Biochemist: The target is [ribosomal protein bS18]-alanine N-acetyltransferase from Fusobacterium: MGIVYDIDVKILEELEKKCFPNSAYTINQLEEIISDKEKYQILAVSDKNIIKGYIILFDNSESLEIMKIGTLVEYRRQGIGKILIDEISKMKRNIFLEVRESNSAREFYKSCGFEEVGKRKNYYPDTKEAAIIMVKNF

The starting design is a 71-residue minibinder: DEFHFNRRLREINAELFAFFKRENPGYTRAEFESLKQFVLYYLRGDREGLAEFDPDARAGHEELFRRFLRQ

Predicted starting complex, target first:
Amino acid sequence: MGIVYDIDVKILEELEKKCFPNSAYTINQLEEIISDKEKYQILAVSDKNIIKGYIILFDNSESLEIMKIGTLVEYRRQGIGKILIDEISKMKRNIFLEVRESNSAREFYKSCGFEEVGKRKNYYPDTKEAAIIMVKNF
Amino acid sequence: DEFHFNRRLREINAELFAFFKRENPGYTRAEFESLKQFVLYYLRGDREGLAEFDPDARAGHEELFRRFLRQ
């Protein structure tokens, strides 16, 4: 099991649809992300040529933002998400994310060393739900 | 669309942090988070959200953000 960079956009689209059926990025949006290597990075966990999970990062020069992290349902509870977080933690950069207030992934991020530090009201226009801001500092 | 709005917001927030630090060297994290909340409401045209701010804080945020946009 290892970390791979620069996965094919069609594979990434399939991962998005499976992990985020209601909020997947489109192929054109993923192409925009992949083409901007200065600001975006994509990592995945591969085992025997099977992609089990992935992460999309935005680098704003001050910190790294987790835009998406997903694990295919058949590979959940195998620590794939933690493997991805541990890999990006090796960069020794401050990492942050924004997650829906109702999202149970908040407990996963806490177990990876993130802390909740704030909230952004009315962030999600569909529901007016707040985003919880979580950070892992180095 | 929402993807491009969020991309623009990310880019604005990145540049805004550098600008805010320069203009307010003694800033707190809470002050910057308040400014980011203002910017979100401002860019979405959320009048109700903007009205939730203390009027002096809102005026200060608006002035700072307008200066940022003019640089």
């Amino acid at each position: 099991m290892g970390i791979v960079y620069d996965i094919d956009v069609k594979i990434l689209e399939e991962l998005e649809k499976k992990c985020f059926p209601n909020s997947a990025y489109t192929i054109n949006q993923l192409e925009e992300i992949i083409s901007d290597k200065e600001k975006y990075q994509i990592l995945a966990v591969s085992d025997k040529n099977i992609i089990k999970g992935y992460i999309i990062l935005f680098d704003n020069s001050e910190s790294l933002e987790i835009m998406k992290i997903g694990t295919l349902v058949e590979y959940r509870r195998q620590g794939i998400g933690k493997i991805l977080i541990d890999e990006i933690s090796k960069m020794k950069r401050n990492i942050f994310l924004e997650v829906r207030e109702s999202n149970s992934a908040r407990e996963f991020y806490k177990s990876c060393g993130f802390e909740e530090v704030g909230k952004r009201k009315n962030y999600y226009p569909d529901t007016k739900e707040a985003a919880i801001i979580m950070v892992k500092n180095f | 669309d929402e993807f491009h709005f969020n991309r623009r917001l990310r880019e604005i927030n990145a540049e805004l942090f550098a600008f805010f630090k320069r203009e307010n060297p003694g800033y707190t994290r809470a002050e910057f988070e308040s400014l980011k909340q203002f910017v979100l409401y401002y860019l979405r045209g959320d009048r109700e959200g903007l009205a939730e701010f203390d009027p002096d804080a809102r005026a200060g945020h608006e002035e700072l953000f307008r200066r940022f946009l003019r640089q």

How does it sit?

Structural biologist: It presents two helices. On helix 1, Phe3 rests against target Tyr25, Gln29 and Ile33, Arg7 pairs with target Glu32 and Asp36, and Arg10 with target Glu65. Helix 2 follows the target loop from Arg120 to Pro125. These structures and all the outcomes come from computation, not from assays.

Biochemist: What does Q37D do in helix 2?

Structural biologist: Predicted binding is stronger, and this candidate becomes the current lead. Gln37 lies against target Arg120 and Lys121, hydrogen-bonding to the latter's backbone. Asp37 instead forms a salt bridge with that arginine, while binder Tyr41 takes over the backbone bond. Charge pairing probably explains the gain.

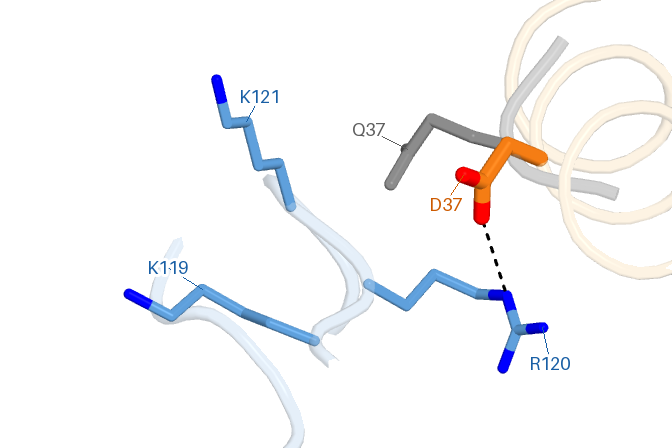
Q37D, with the old side chain gray, the new one orange, and target Lys119, Arg120 and Lys121 blue. Dashes in these pictures mark polar contacts in a single prediction; only those that persist from model to model count as bonds in the text.

Biochemist: And F3N, in helix 1?

Structural biologist: It gives a better predicted binder and is carried forward. Asn3 gives up the ring's packing on target Gln29 and Ile33, keeps Tyr25, and hydrogen-bonds to the backbone of Ser23 and Ala24. A small amide seems to suit that loop's available backbone groups.

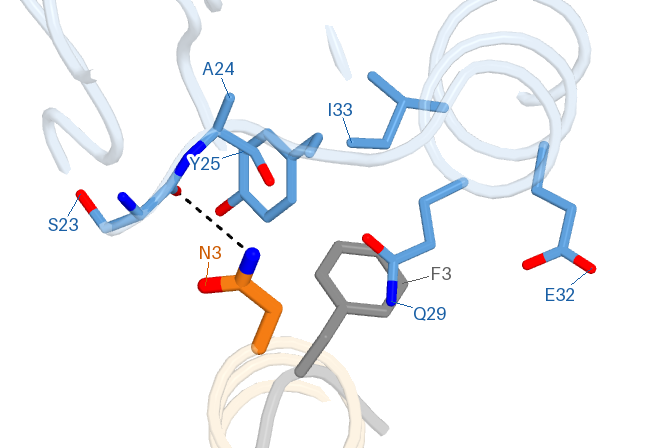
F3N beside target Ser23, Ala24, Tyr25, Gln29 and Ile33.

Biochemist: What about R7E, one turn along?

Structural biologist: Predicted binding is much weaker than for the current lead. Arg7 forms a salt bridge with target Glu32, whereas Glu7 puts a negative charge beside it. Repulsion is the likely cost.

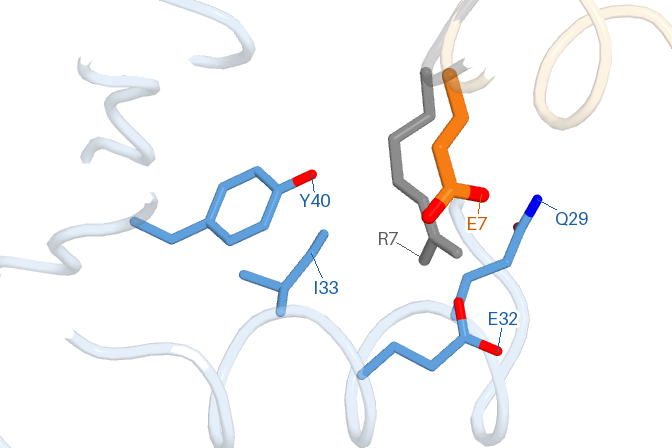
R7E with target Gln29, Glu32, Ile33 and Tyr40.

Biochemist: How do A18P and F32W fare together?

Structural biologist: This candidate is a far better predicted binder, so both mutations join the current lead. Neither Ala18 in helix 1 nor Phe32 in helix 2 has a steady target contact. Pro18 just grazes target Ser61, and Trp32 grazes target Glu62. Nearby, binder Ala14 gains a backbone hydrogen bond to that serine, and binder Phe17 packs against it. Proline can bend a helix and tryptophan adds bulk, so the binder may settle differently on this loop, but neither mutation can take the credit alone.

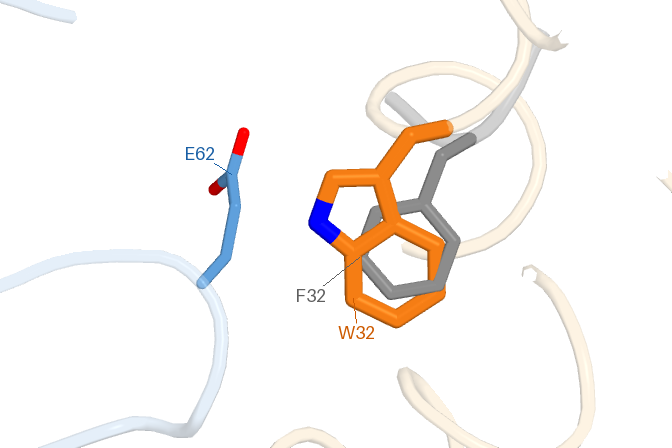
F32W near target Glu62.

Biochemist: What happens with H4R and F17R, both in helix 1?

Structural biologist: They make predicted binding much weaker. Position 4 only brushes target Gln29 with either side chain. Arg17 keeps the phenylalanine's contact with target Glu62 but not Ser61, and binder Ala14 loses its bond to that serine. A looser fit there is plausible, though the two mutations aren't separated.

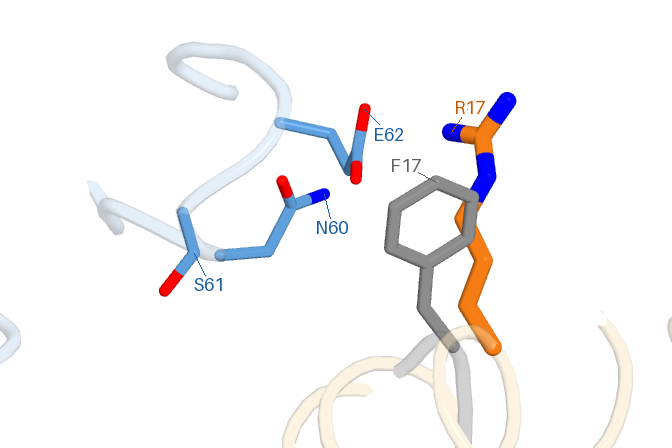
F17R alongside target Asn60, Ser61 and Glu62.

Biochemist: And W32H?

Structural biologist: That is a far poorer predicted binder. His32 loses tryptophan's light touch on target Glu62, and binder Ala14 and Phe17 both let go of target Ser61. Since Pro18 is still present, the large ring evidently matters, perhaps by supporting the binder's shape.

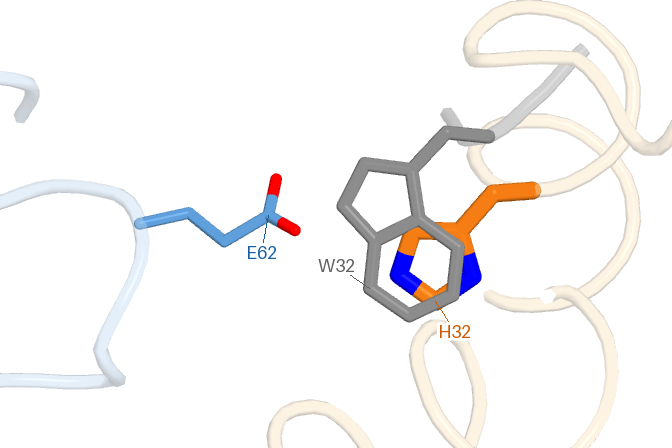
W32H with target Glu62.

Biochemist: What does N3F do in the current lead?

Structural biologist: Predicted binding is about the same, so Asn3 stays. Phe3 trades the backbone bonds to target Ser23 and Ala24 for packing on Gln29 and Ile33. Asparagine's earlier advantage doesn't show here, suggesting that it depends on the rest of the binder.

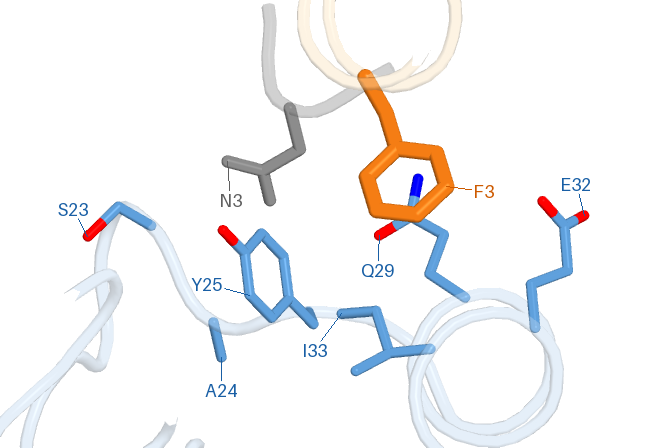
N3F among target Ser23, Ala24, Tyr25, Gln29 and Ile33.

Biochemist: How about R7E with D37Q?

Structural biologist: The pair makes a much poorer predicted binder. It removes the salt bridges from Arg7 to target Glu32 and from Asp37 to target Arg120. The candidate can't be placed reliably on the target, so its new contacts are unknown.

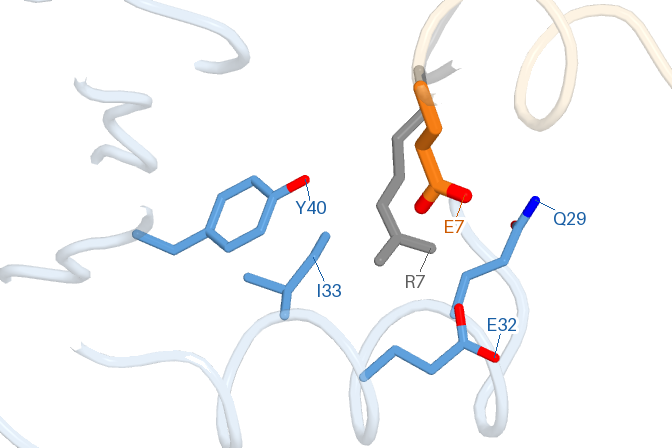
R7E near target Gln29, Glu32, Ile33 and Tyr40.

Biochemist: And D37L alone?

Structural biologist: Predicted binding is far weaker. Leu37 lies against target Arg120 but cannot replace aspartate's salt bridge, and binder Leu40 loses its contact with that arginine. Hydrophobic packing appears to be a poor substitute for charge here.

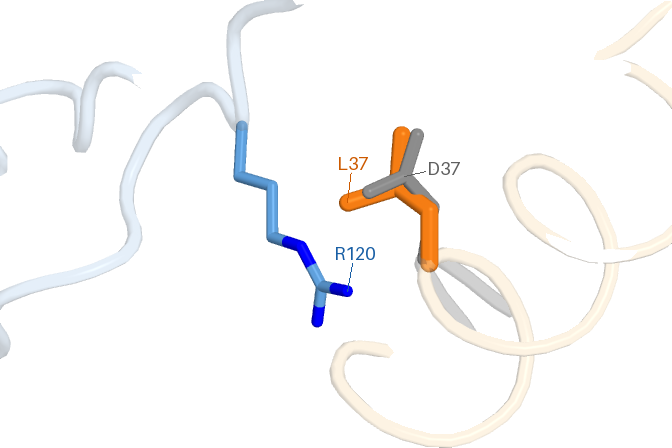
D37L beside target Arg120.

Biochemist: What comes of R7V plus K36Y?

Structural biologist: Much weaker predicted binding. Valine removes the arginine that bonds to target Glu32 and Tyr40, while tyrosine replaces a helix 2 lysine close to the like charge of target Arg120. No dependable bound arrangement emerges, so I can't describe new contacts or divide the blame.

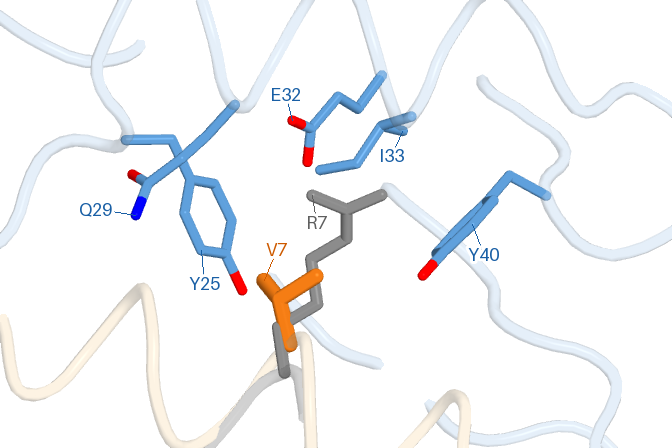
R7V with target Tyr25, Glu32, Ile33 and Tyr40.

Biochemist: What about A14L, in helix 1?

Structural biologist: It is a far poorer predicted binder. Ala14 nestles against target Phe58 and Asn60, with its backbone bonded to Ser61. Leu14 keeps the packing and reaches target Lys39, but that bond disappears, and binder Glu11 loses target Tyr40 and Phe58. The larger side chain may prop the helix away.

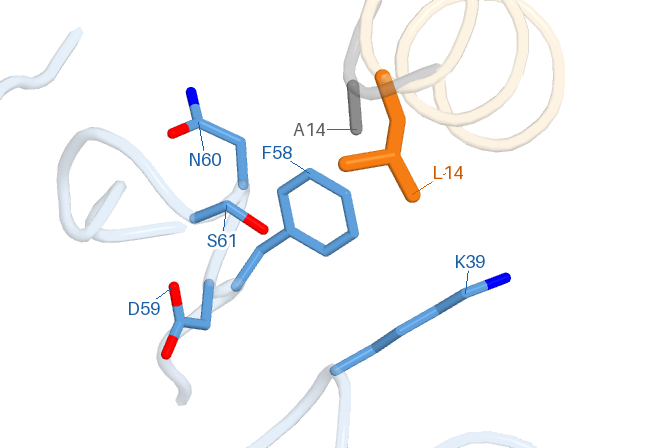
A14L among target Lys39, Phe58, Asn60 and Ser61.

Biochemist: And A14T?

Structural biologist: Predicted binding is again much weaker. Thr14 still meets target Phe58 and Asn60, but the backbone bond and the same binder Glu11 contacts are lost. Even a modest branched side chain seems too much for this spot.

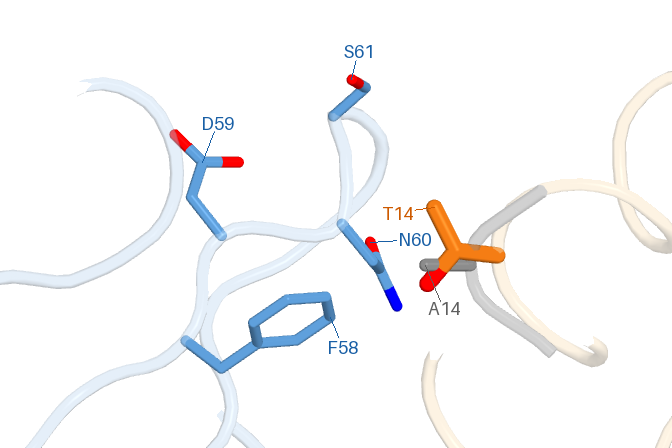
A14T beside target Phe58, Asn60 and Ser61.

Biochemist: How does R7T compare with the current lead?

Structural biologist: Predicted binding is essentially unchanged, and Arg7 is retained. Thr7 only skims target Tyr25 and Tyr40, giving up arginine's salt bridge to Glu32, packing on Ile33 and hydrogen bond to Tyr40. Those contacts look dispensable, which points to the added negative charge as the trouble with R7E.

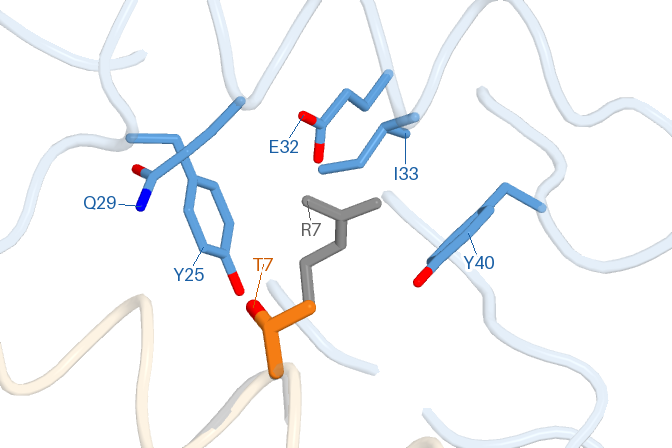
R7T near target Tyr25, Glu32, Ile33 and Tyr40.

Biochemist: What does N3Y do?

Structural biologist: It yields a comparable predicted binder, leaving the current lead in place. Tyr3 loses the bonds to target Ser23 and Ala24, but rests on Tyr25 and Gln29 and hydrogen-bonds to Glu32 and the Gln29 backbone. Binder Arg10 also loses its salt bridge to target Glu65, so gains and losses may cancel.

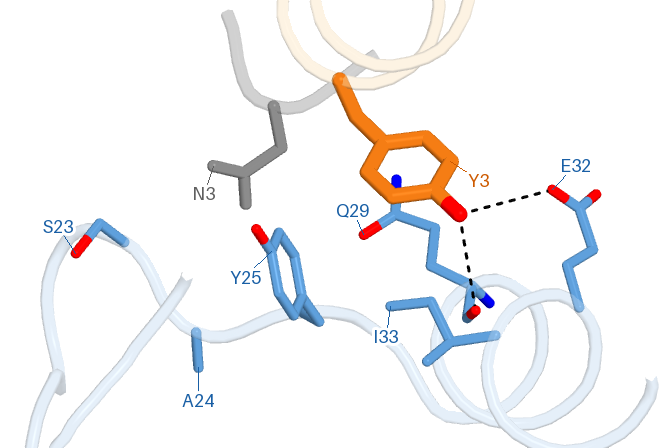
N3Y with target Ser23, Ala24, Tyr25, Gln29 and Glu32.

Biochemist: And D46L together with E52K?

Structural biologist: Predicted binding becomes far weaker. Asp46, in a binder loop, hydrogen-bonds to target Asn122, and Glu52 in helix 3 pairs with target Lys121. Leucine's side chain cannot hydrogen-bond, and lysine reverses the charge. Either could hurt, but the candidate's placement is too uncertain to show new contacts.

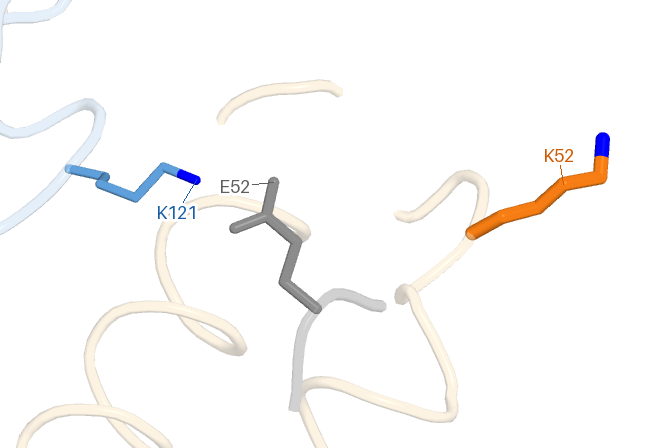
E52K near target Lys121, with the candidate laid onto the earlier design's pose.

Biochemist: What about L35V and F38W, in helix 2?

Structural biologist: Together they give a much poorer predicted binder. Neither position steadily touches the target before or after, so direct contacts don't explain it. Elsewhere, binder Arg7 and Arg10 alter their contacts, and Ala14 and Phe17 lose target Ser61. Changed packing within the binder might be shifting helix 1.

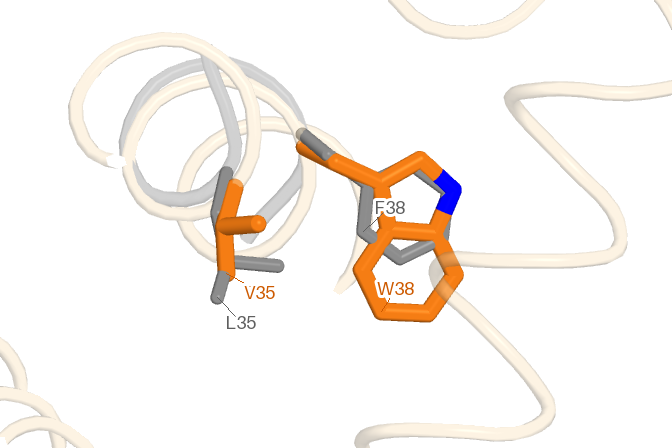
L35V and F38W, with no target residue close enough to be drawn.

Biochemist: How does D37Q fare by itself?

Structural biologist: Predicted binding is much weaker. Gln37 packs against target Arg120 and Lys121 and bonds to the lysine's backbone, but the salt bridge goes, as do backbone-mediated bonds from binder Glu33 and Tyr41 to that loop. With both glutamine and leucine falling short, the negative charge looks important.

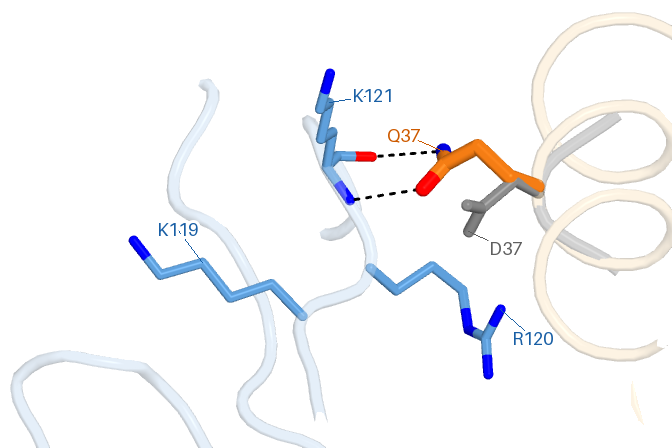
D37Q beside target Lys119, Arg120 and Lys121.

Biochemist: And R29N, in helix 2?

Structural biologist: This candidate is a far poorer predicted binder. Arg29 lightly brushes target Glu62, Phe96, Val117, Val135 and Asn137, whereas Asn29 makes no lasting contact. Binder Ala14 and Phe17 also lose target Ser61. Arginine's reach or charge may help seat the binder, though such faint contacts hardly explain so large a drop.

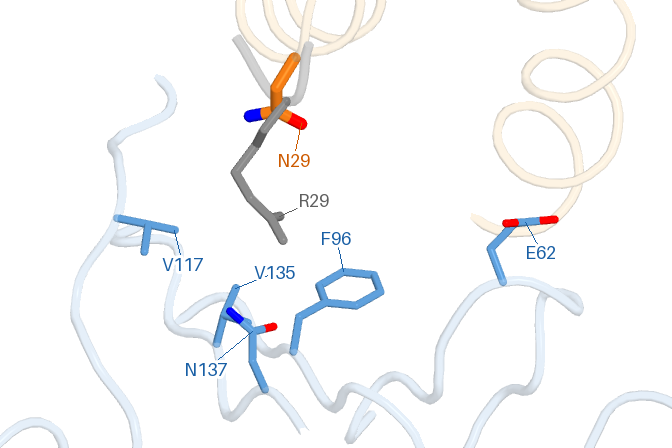
R29N with target Glu62, Phe96, Val117, Val135 and Asn137.

Biochemist: Which design is best overall?

Structural biologist: The current lead, carrying F3N, A18P, F32W and Q37D, is a far better predicted binder than the start, with a confidently modelled interface: DENHFNRRLREINAELFPFFKRENPGYTRAEWESLKDFVLYYLRGDREGLAEFDPDARAGHEELFRRFLRQ

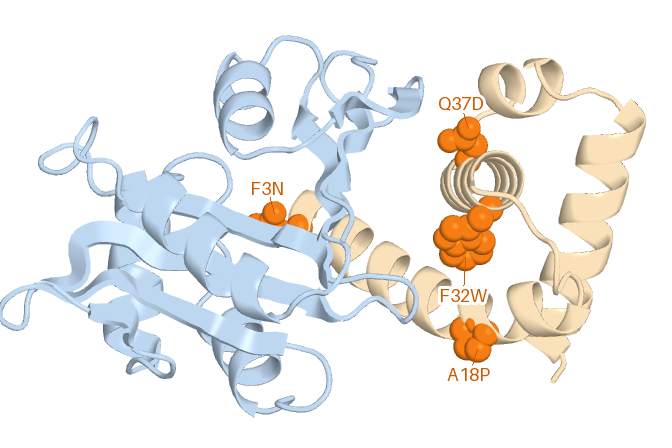
The whole final complex, with the target pale blue, the binder pale orange and the side chains that differ from the start as orange spheres.

Biochemist: So what does this target want from a binder?

Structural biologist: The predictions favor acidic partners for the target's Arg120 and Lys121 loop. Binder Asp37 is the clearest case, accompanied by Glu33 and Glu52, while Leu40, Tyr41, Arg44 and Asp46 add packing and hydrogen bonds along the loop.

They also favor a close fit around target Phe58 to Glu62, with little alanine at binder position 14 and, less certainly, phenylalanine at 17. Bulky Trp32 and long, positive Arg29 in the binder seem to support that fit despite scant target contact. Pro18 belongs to the favored design, but its own contribution is unresolved.

Binder position 3 accepts asparagine or an aromatic ring, and position 7 accepts arginine or threonine. The predictions argue against glutamate at 7, larger residues at 14, neutral ones at 37, and smaller replacements at 29 or 32. They also disfavor the paired mutations at 35 and 38 or at 46 and 52, without showing which member of each pair is responsible.